Designing a nanobody against a BON domain protein

The surface this nanobody covers is a patch of helices and adjoining loops on a BON domain-containing protein from Planctomycetota.

Target sequence: MDLRIQDRASKQIAECVERLVRSRTGGRIRNLKVEVTNREIILSGRTTTYYDKQLATHAALAALEDFSLTNEIEVC

Starting nanobody: QLQLVESGGGLVQAGGSMRLSCAASRNSPLLWMGWHRQAPGKQRELVAKIVLTLEIYADSVKGRFTISRDNTKNTVYLQMNSLKVEDTAVYYCAAFGDSTIASYWGQGTQVTVSS

Folding the sequences together gives this model.
């Protein structure tokens, strides 16, 4: 299959998930980064509450429940 | 408010084919569109989903069903071939709104496969 098409789709998916997470968490996650590869979602960034970290997880999975999720957002 | 309108269901003999269609009432951005189904007494399950250009299929339908999407019409299709009695279910169109951050579901269409 054409890997360039898959890479572009993954980047577009990541951008959409980033918008969803930012919206649900009210922009309270600093340096939010979303990566999508091989139907895996990786979230990173910094926030002050576990509540916002959990909201980010719920937002990503609500959109793409068939993807696996690794939430590396730091609570500090 | 976005509405999903399904068409194409009905009765078909085993081994036959059927094509389902689902159109969104507005041309708003959708992260994914797809199909779920629910047989009597069972939980609703994914059949096929298209996330932008990525196609995802349930194992039970791989090789028999093909999902496709016409982005100019915000319409998704499910081509179902080699139908089995086990495919009998209510088929629901579903979509996820990019800007609205919400799921949308159609009313469902009955697909009945007779032996």

Numbering runs sequentially along each chain, without an antibody scheme. The target offers nonpolar side chains at I13, C16, L20, A63, L64 and F67, and charges at R19, R24, R39, E65 and D66. All structures and binding outcomes here are computed predictions, not measurements. Each variant mutates the running best, initially the starting nanobody.

Problem. V51M replaces a CDR2 valine that rests against target I13 and L64. Would we regret ordering it?

Solution. Probably, since predicted binding gets far worse. No reliable bound arrangement emerges, perhaps because the longer methionine lacks room.

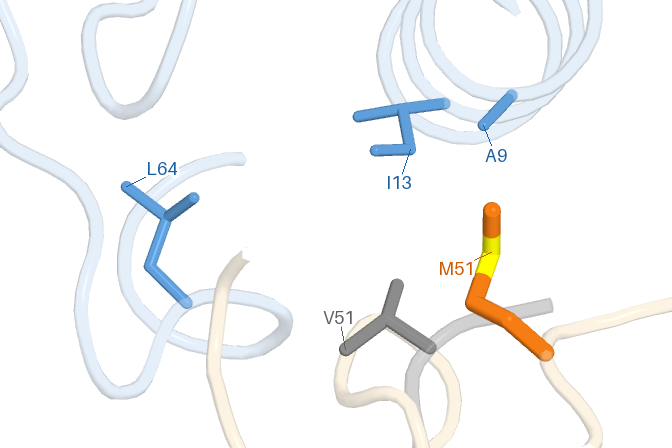
V51M beside target A9, I13 and L64, with the old side chain gray, the new one orange and target residues blue. The close-ups each come from a single predicted structure, whose polar contacts are dashed; the text counts only contacts that most of the models share.

Problem. L52V shortens a CDR2 leucine lying against target Q12 and I13. Does binding improve on the running best?

Solution. Yes, predicted binding improves greatly, and L52V is carried forward. Valine keeps the same partners, so contacts alone do not explain the gain, though a compact side chain may sit more comfortably against the helix.

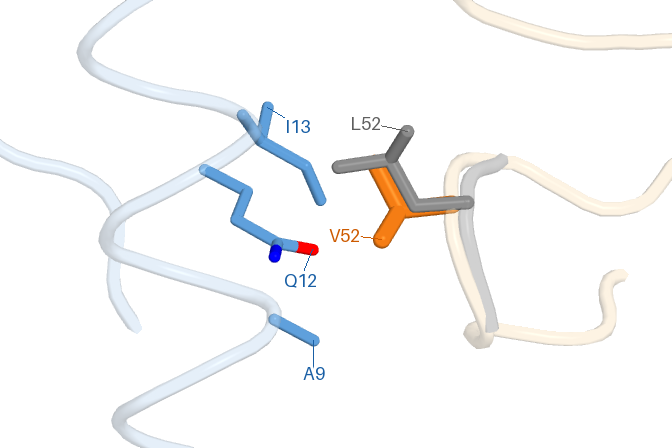
L52V beside target A9, Q12 and I13.

Problem. L31I, I56W, F96Y and G97Q come together. Binder L31 touches target C16 and L64, I56 meets target R39, F96 meets target A62 and A63, and G97 has no steady partner. Is the complex strengthened or weakened?

Solution. It is predicted to weaken greatly. The nanobody finds no convincing placement. Added bulk may crowd the interface, but no single mutation can be blamed.

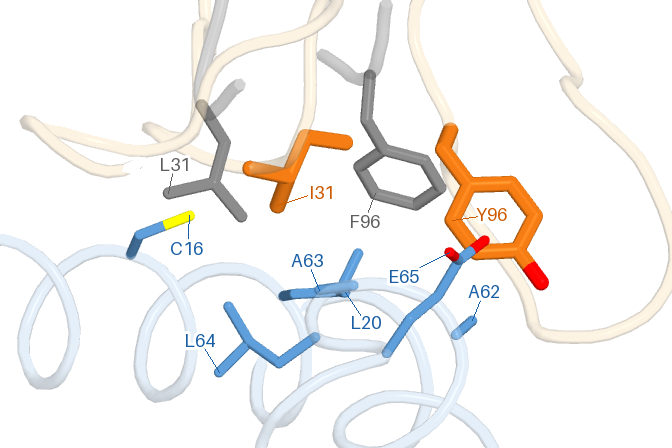
F96Y and L31I near target C16, A62, A63 and L64.

Problem. W32L replaces a CDR1 tryptophan that hydrogen-bonds to the backbone of target A63. Does it undermine the running best?

Solution. Yes, predicted binding falls steeply, and the modelled arrangement becomes uncertain. Leucine's side chain cannot donate that hydrogen bond, which probably matters, as may the missing ring.

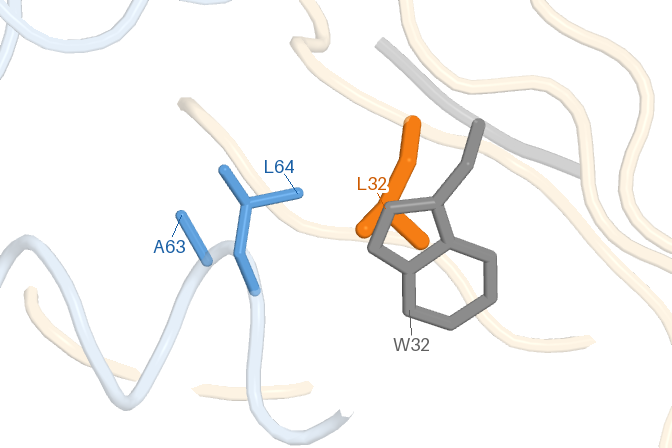
W32L beside target A63 and L64.

Problem. Consider K49N, V52N, T53M and S99Y. Binder K49 forms a salt bridge with target D66, V52 lies against target Q12 and I13, T53 grazes target A9, and S99 brushes target R19 and L20. Is affinity likely to rise or fall?

Solution. It is expected to fall sharply, and no dependable complex appears. Losing a salt bridge and making a nonpolar contact polar are plausible causes that this variant cannot separate.

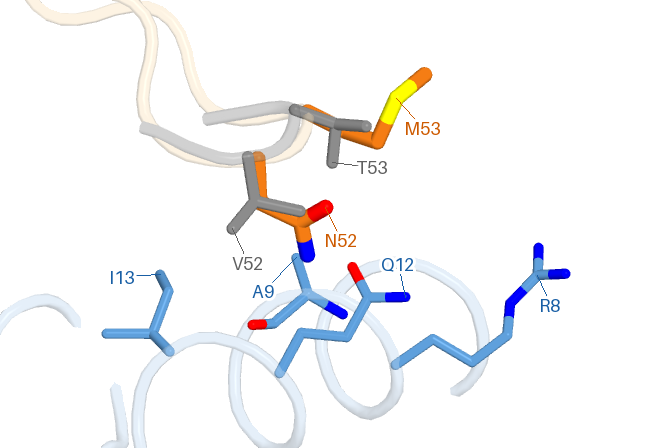
V52N and T53M, laid onto the earlier pose, near target A9, Q12 and I13.

Problem. I56D puts aspartate where a CDR2 isoleucine leans on target R39. Would this be an order to regret?

Solution. Probably, as predicted binding is far worse. Aspartate might seem a natural partner for arginine, but it lands near target D66, which likely repels it. Binder L54 also loses target F67, and binder I101 loses target R24, although V52 gains target A9.

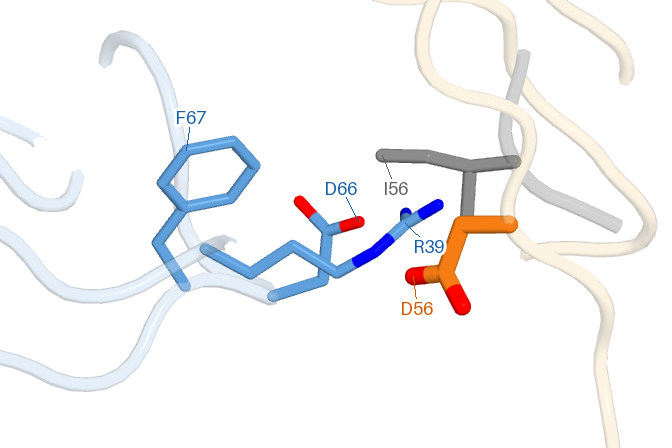
I56D among target R39, D66 and F67.

Problem. I101L changes a CDR3 isoleucine that touches target R24 and A59 in the running best. Is binding any better?

Solution. Yes, predicted binding improves, and I101L joins L52V. Leucine lies against target R19 and L20, perhaps because branching farther from the backbone suits this helix. Binder L31, V51 and V52 gain target I13, F67 and A9 respectively, while F96 leaves target A62.

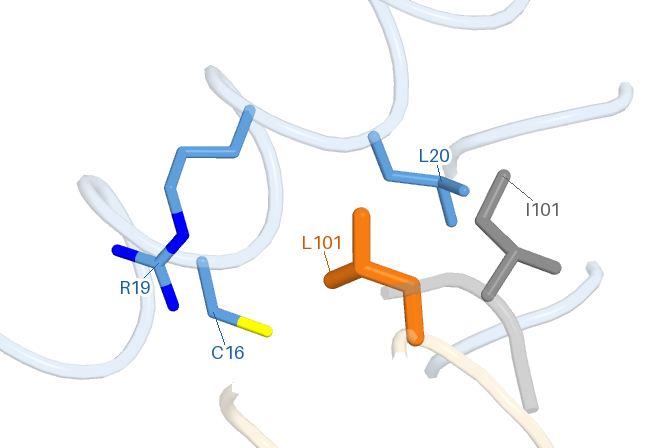
I101L near target C16, R19 and L20, with the earlier binder laid onto the new pose.

Problem. Take L31M, V52I, T53K and I56K. Binder L31 meets target I13 and C16, V52 meets target A9, Q12 and I13, T53 skims target I5 and A9, and I56 touches target R39 and F67. Do these mutations strengthen or weaken the complex?

Solution. They weaken it greatly in the prediction. All the new side chains touch the target, but binder K56 brings positive charge near target R39, and binder V51 and L54 lose target F67. Repulsion may contribute, though it is not tested alone.

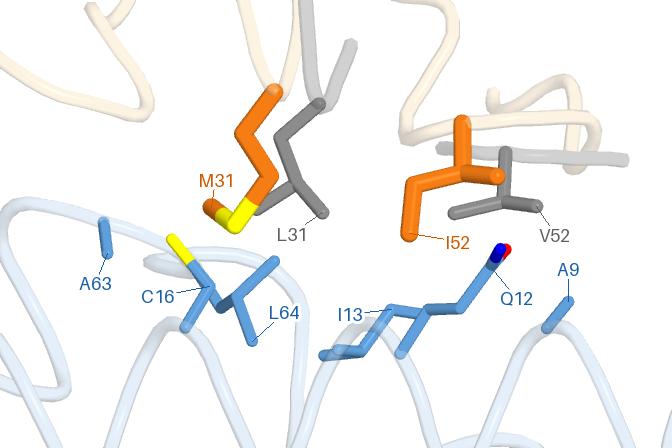
L31M and V52I near target Q12, I13, C16 and L64.

Problem. L31I, V52A, L54W and I56L arrive together. Binder L31 and V52 flank target I13, L54 rests on target F67, and I56 spans target R39 and F67. Is that fit undermined?

Solution. Yes, predicted binding drops heavily. Binder W54 reaches target Q6, I13, V36 and F67, yet V51 loses target L64 and A52 no longer reaches target Q12. The large ring may unsettle its neighbours, but the other mutations could equally be responsible.

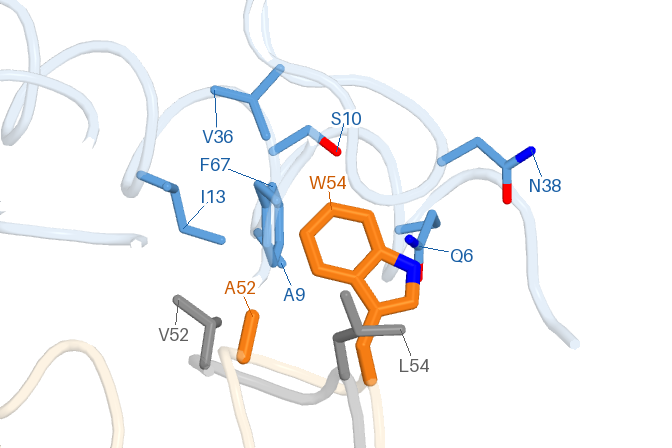
L54W and V52A near target Q6, A9, I13, V36 and F67.

Problem. E55I in CDR2 and G97S, A102E and S103R in CDR3 all change residues with no steady target contact. Should we expect affinity to be gained or lost?

Solution. A gain is predicted, and all four mutations are kept. Binder R103 forms a salt bridge with target E65 and hydrogen-bonds to the backbone of target A62. Binder E102 only grazes target R24, I55 and S97 have no steady partners, and D98 loses a hydrogen bond to target Q12. Arginine's reach is an attractive explanation, but the credit belongs to the group.

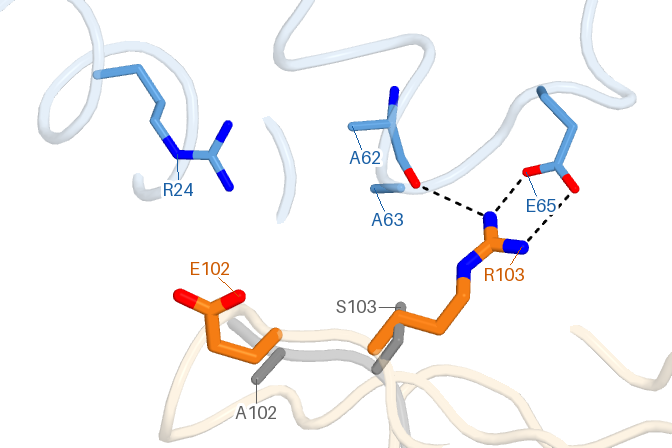
S103R and A102E near target R24, A62 and E65.

Problem. L31V shortens the CDR1 leucine touching target I13 and C16. Would we be sorry to order it?

Solution. Probably, because predicted binding is much poorer. Valine keeps target C16 but misses I13, and binder D98 slips off target C16. Leucine's length seems important here.

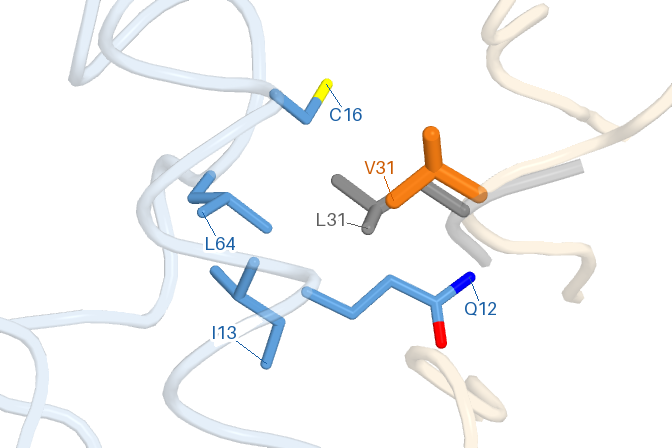
L31V beside target I13, C16 and L64.

Problem. D98T replaces a CDR3 aspartate that touches target C16 and holds target R19 through a salt bridge and a backbone hydrogen bond. Does this version bind better than the running best?

Solution. No, predicted binding is on a par, so aspartate stays. Threonine keeps those contacts except the salt bridge, while binder L31 gains target L64. The charge pair may be worth little because water competes for it.

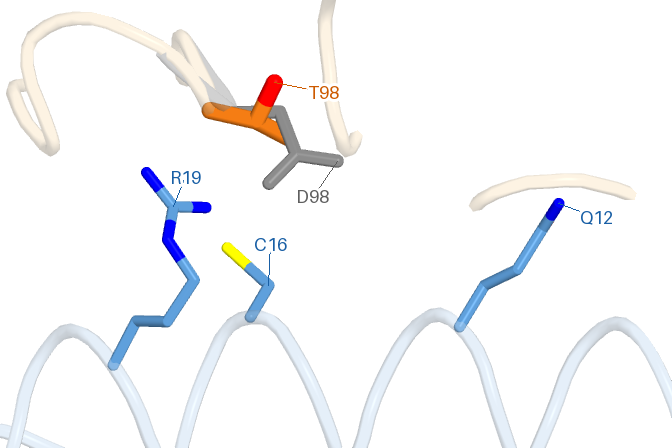
D98T beside target Q12, C16 and R19.

Problem. D98Q swaps that aspartate, against target C16 and R19, for a longer neutral amide. Is the complex stronger or weaker?

Solution. Neither, by prediction, and the running best stands. Glutamine also retains the contact with target C16 and the backbone bond to target R19, again suggesting that the charge is dispensable.

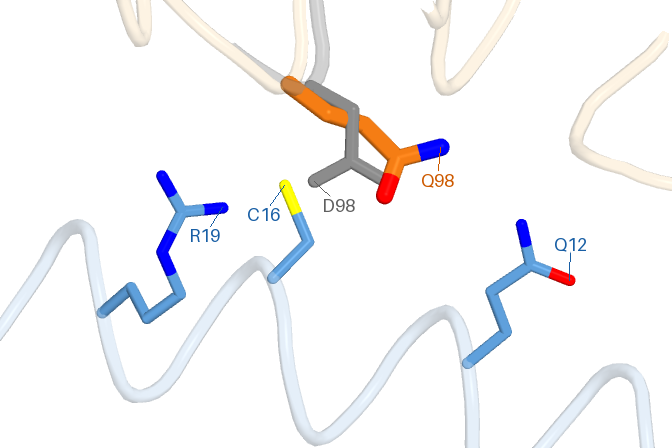
D98Q beside target Q12, C16 and R19.

Problem. Now combine L31Y, L54N, D98E and E102G. Binder L31 touches target I13 and C16, L54 meets target F67, D98 engages target C16 and R19, and E102 brushes target R24. Do they undermine the running best?

Solution. Yes, predicted binding suffers severely, with no trustworthy placement. Tyrosine may be too bulky and asparagine too polar for these nonpolar partners, but their effects are entangled with the rest.

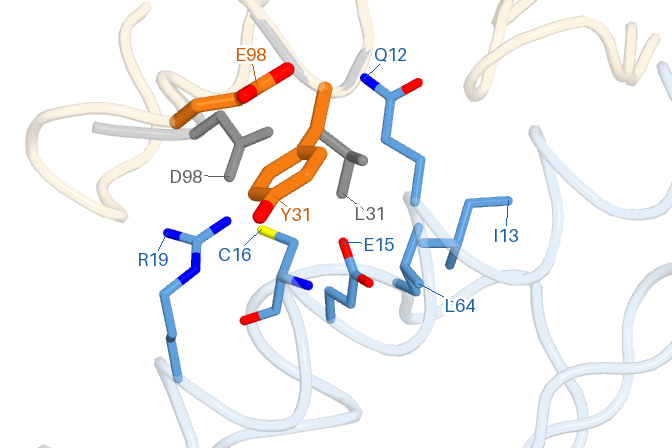
L31Y and D98E, laid onto the earlier pose, near target I13, C16 and R19.

Problem. L101F puts a ring where the binder's leucine meets target R19 and L20. Is a gain or loss of affinity likely?

Solution. Likely neither, as predicted affinity holds, and leucine stays. Phenylalanine keeps those partners and adds target S23 and a backbone hydrogen bond to target R24, while binder F96 loses target C16. The changes may offset each other.

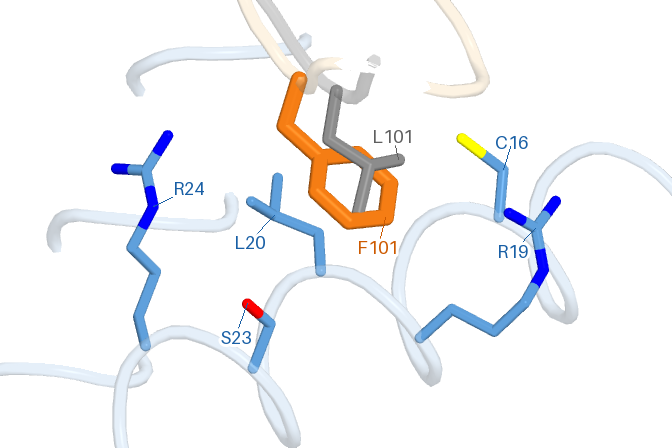
L101F beside target R19, L20, S23 and R24.

Problem. Consider V52T, L54G, F96A and D98Y. Binder V52 sits against target A9, Q12 and I13, L54 against target F67, F96 against target C16 and A63, and D98 against target C16 and R19. Would we regret this order?

Solution. Probably, for predicted binding is far worse. No clear bound arrangement remains, plausibly because so much nonpolar surface disappears at once.

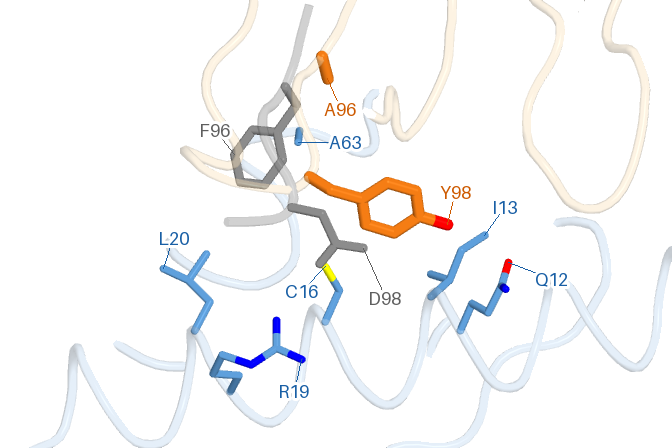
D98Y and F96A near target C16, R19 and A63.

Problem. F96S alone replaces the CDR3 ring touching target C16 and A63. Does binding improve?

Solution. No, predicted binding declines sharply. Serine makes no lasting contact, and its neighbours shift, with binder L31 trading target I13 for L64 and binder L101 trading target R19 for A63. The ring probably fills space that helps seat the surrounding loops.

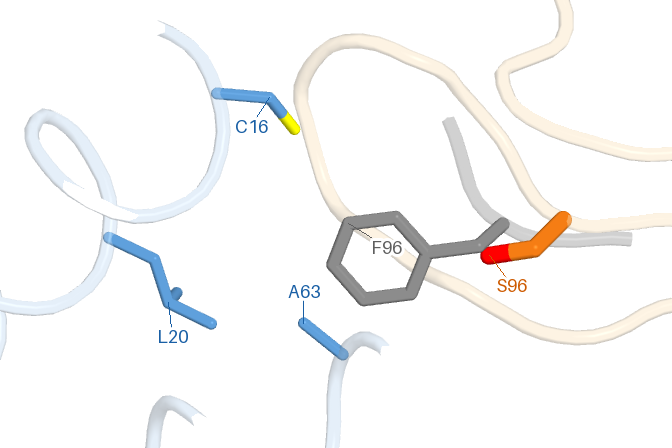
F96S beside target C16, L20 and A63.

Problem. L101Y places tyrosine where the binder's leucine lies on target R19 and L20. Does it strengthen or weaken the complex?

Solution. It is predicted to do neither, so leucine remains. Tyrosine keeps those partners and adds a backbone hydrogen bond to target R24, but binder F96 loses target C16 and D98 loses its backbone bond to target R19. This position apparently accepts rings without rewarding them.

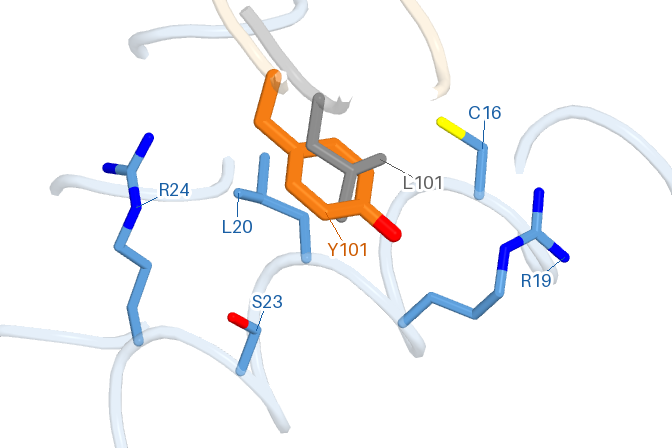
L101Y beside target R19, L20, S23 and R24.

The best design overall carries L52V, E55I, G97S, I101L, A102E and S103R. Its interface is confidently modelled, and its predicted binding is far better than that of the starting nanobody.

Final sequence: QLQLVESGGGLVQAGGSMRLSCAASRNSPLLWMGWHRQAPGKQRELVAKIVVTLIIYADSVKGRFTISRDNTKNTVYLQMNSLKVEDTAVYYCAAFSDSTLERYWGQGTQVTVSS

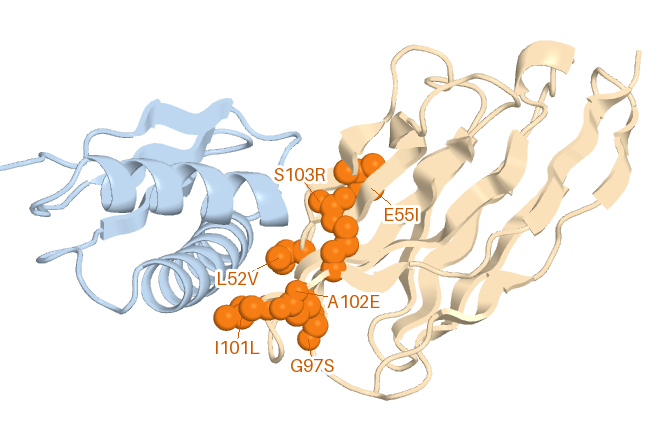
The final complex, with the target pale blue, the binder pale orange and side chains that differ from the start as orange spheres.

What does this target want from a binder? The predictions favor closely sized nonpolar side chains over target I13, C16, A63 and L64. On the binder, that means leucine at 31, valine at 51 and 52, and phenylalanine at 96, with W32 bonding to the backbone of target A63. Binder position 101 prefers leucine to isoleucine and tolerates phenylalanine or tyrosine, while 98 accepts aspartate, threonine or glutamine. The favored design also pairs K49 with target D66, L54 with target F67 and R103 with target E65, though none is tested alone.

The predictions argue against shrinking binder L31, W32 or F96, or lengthening V51 or V52. They also favor keeping binder position 56 uncharged, since it lies between target R39 and D66, where either charge can meet its like.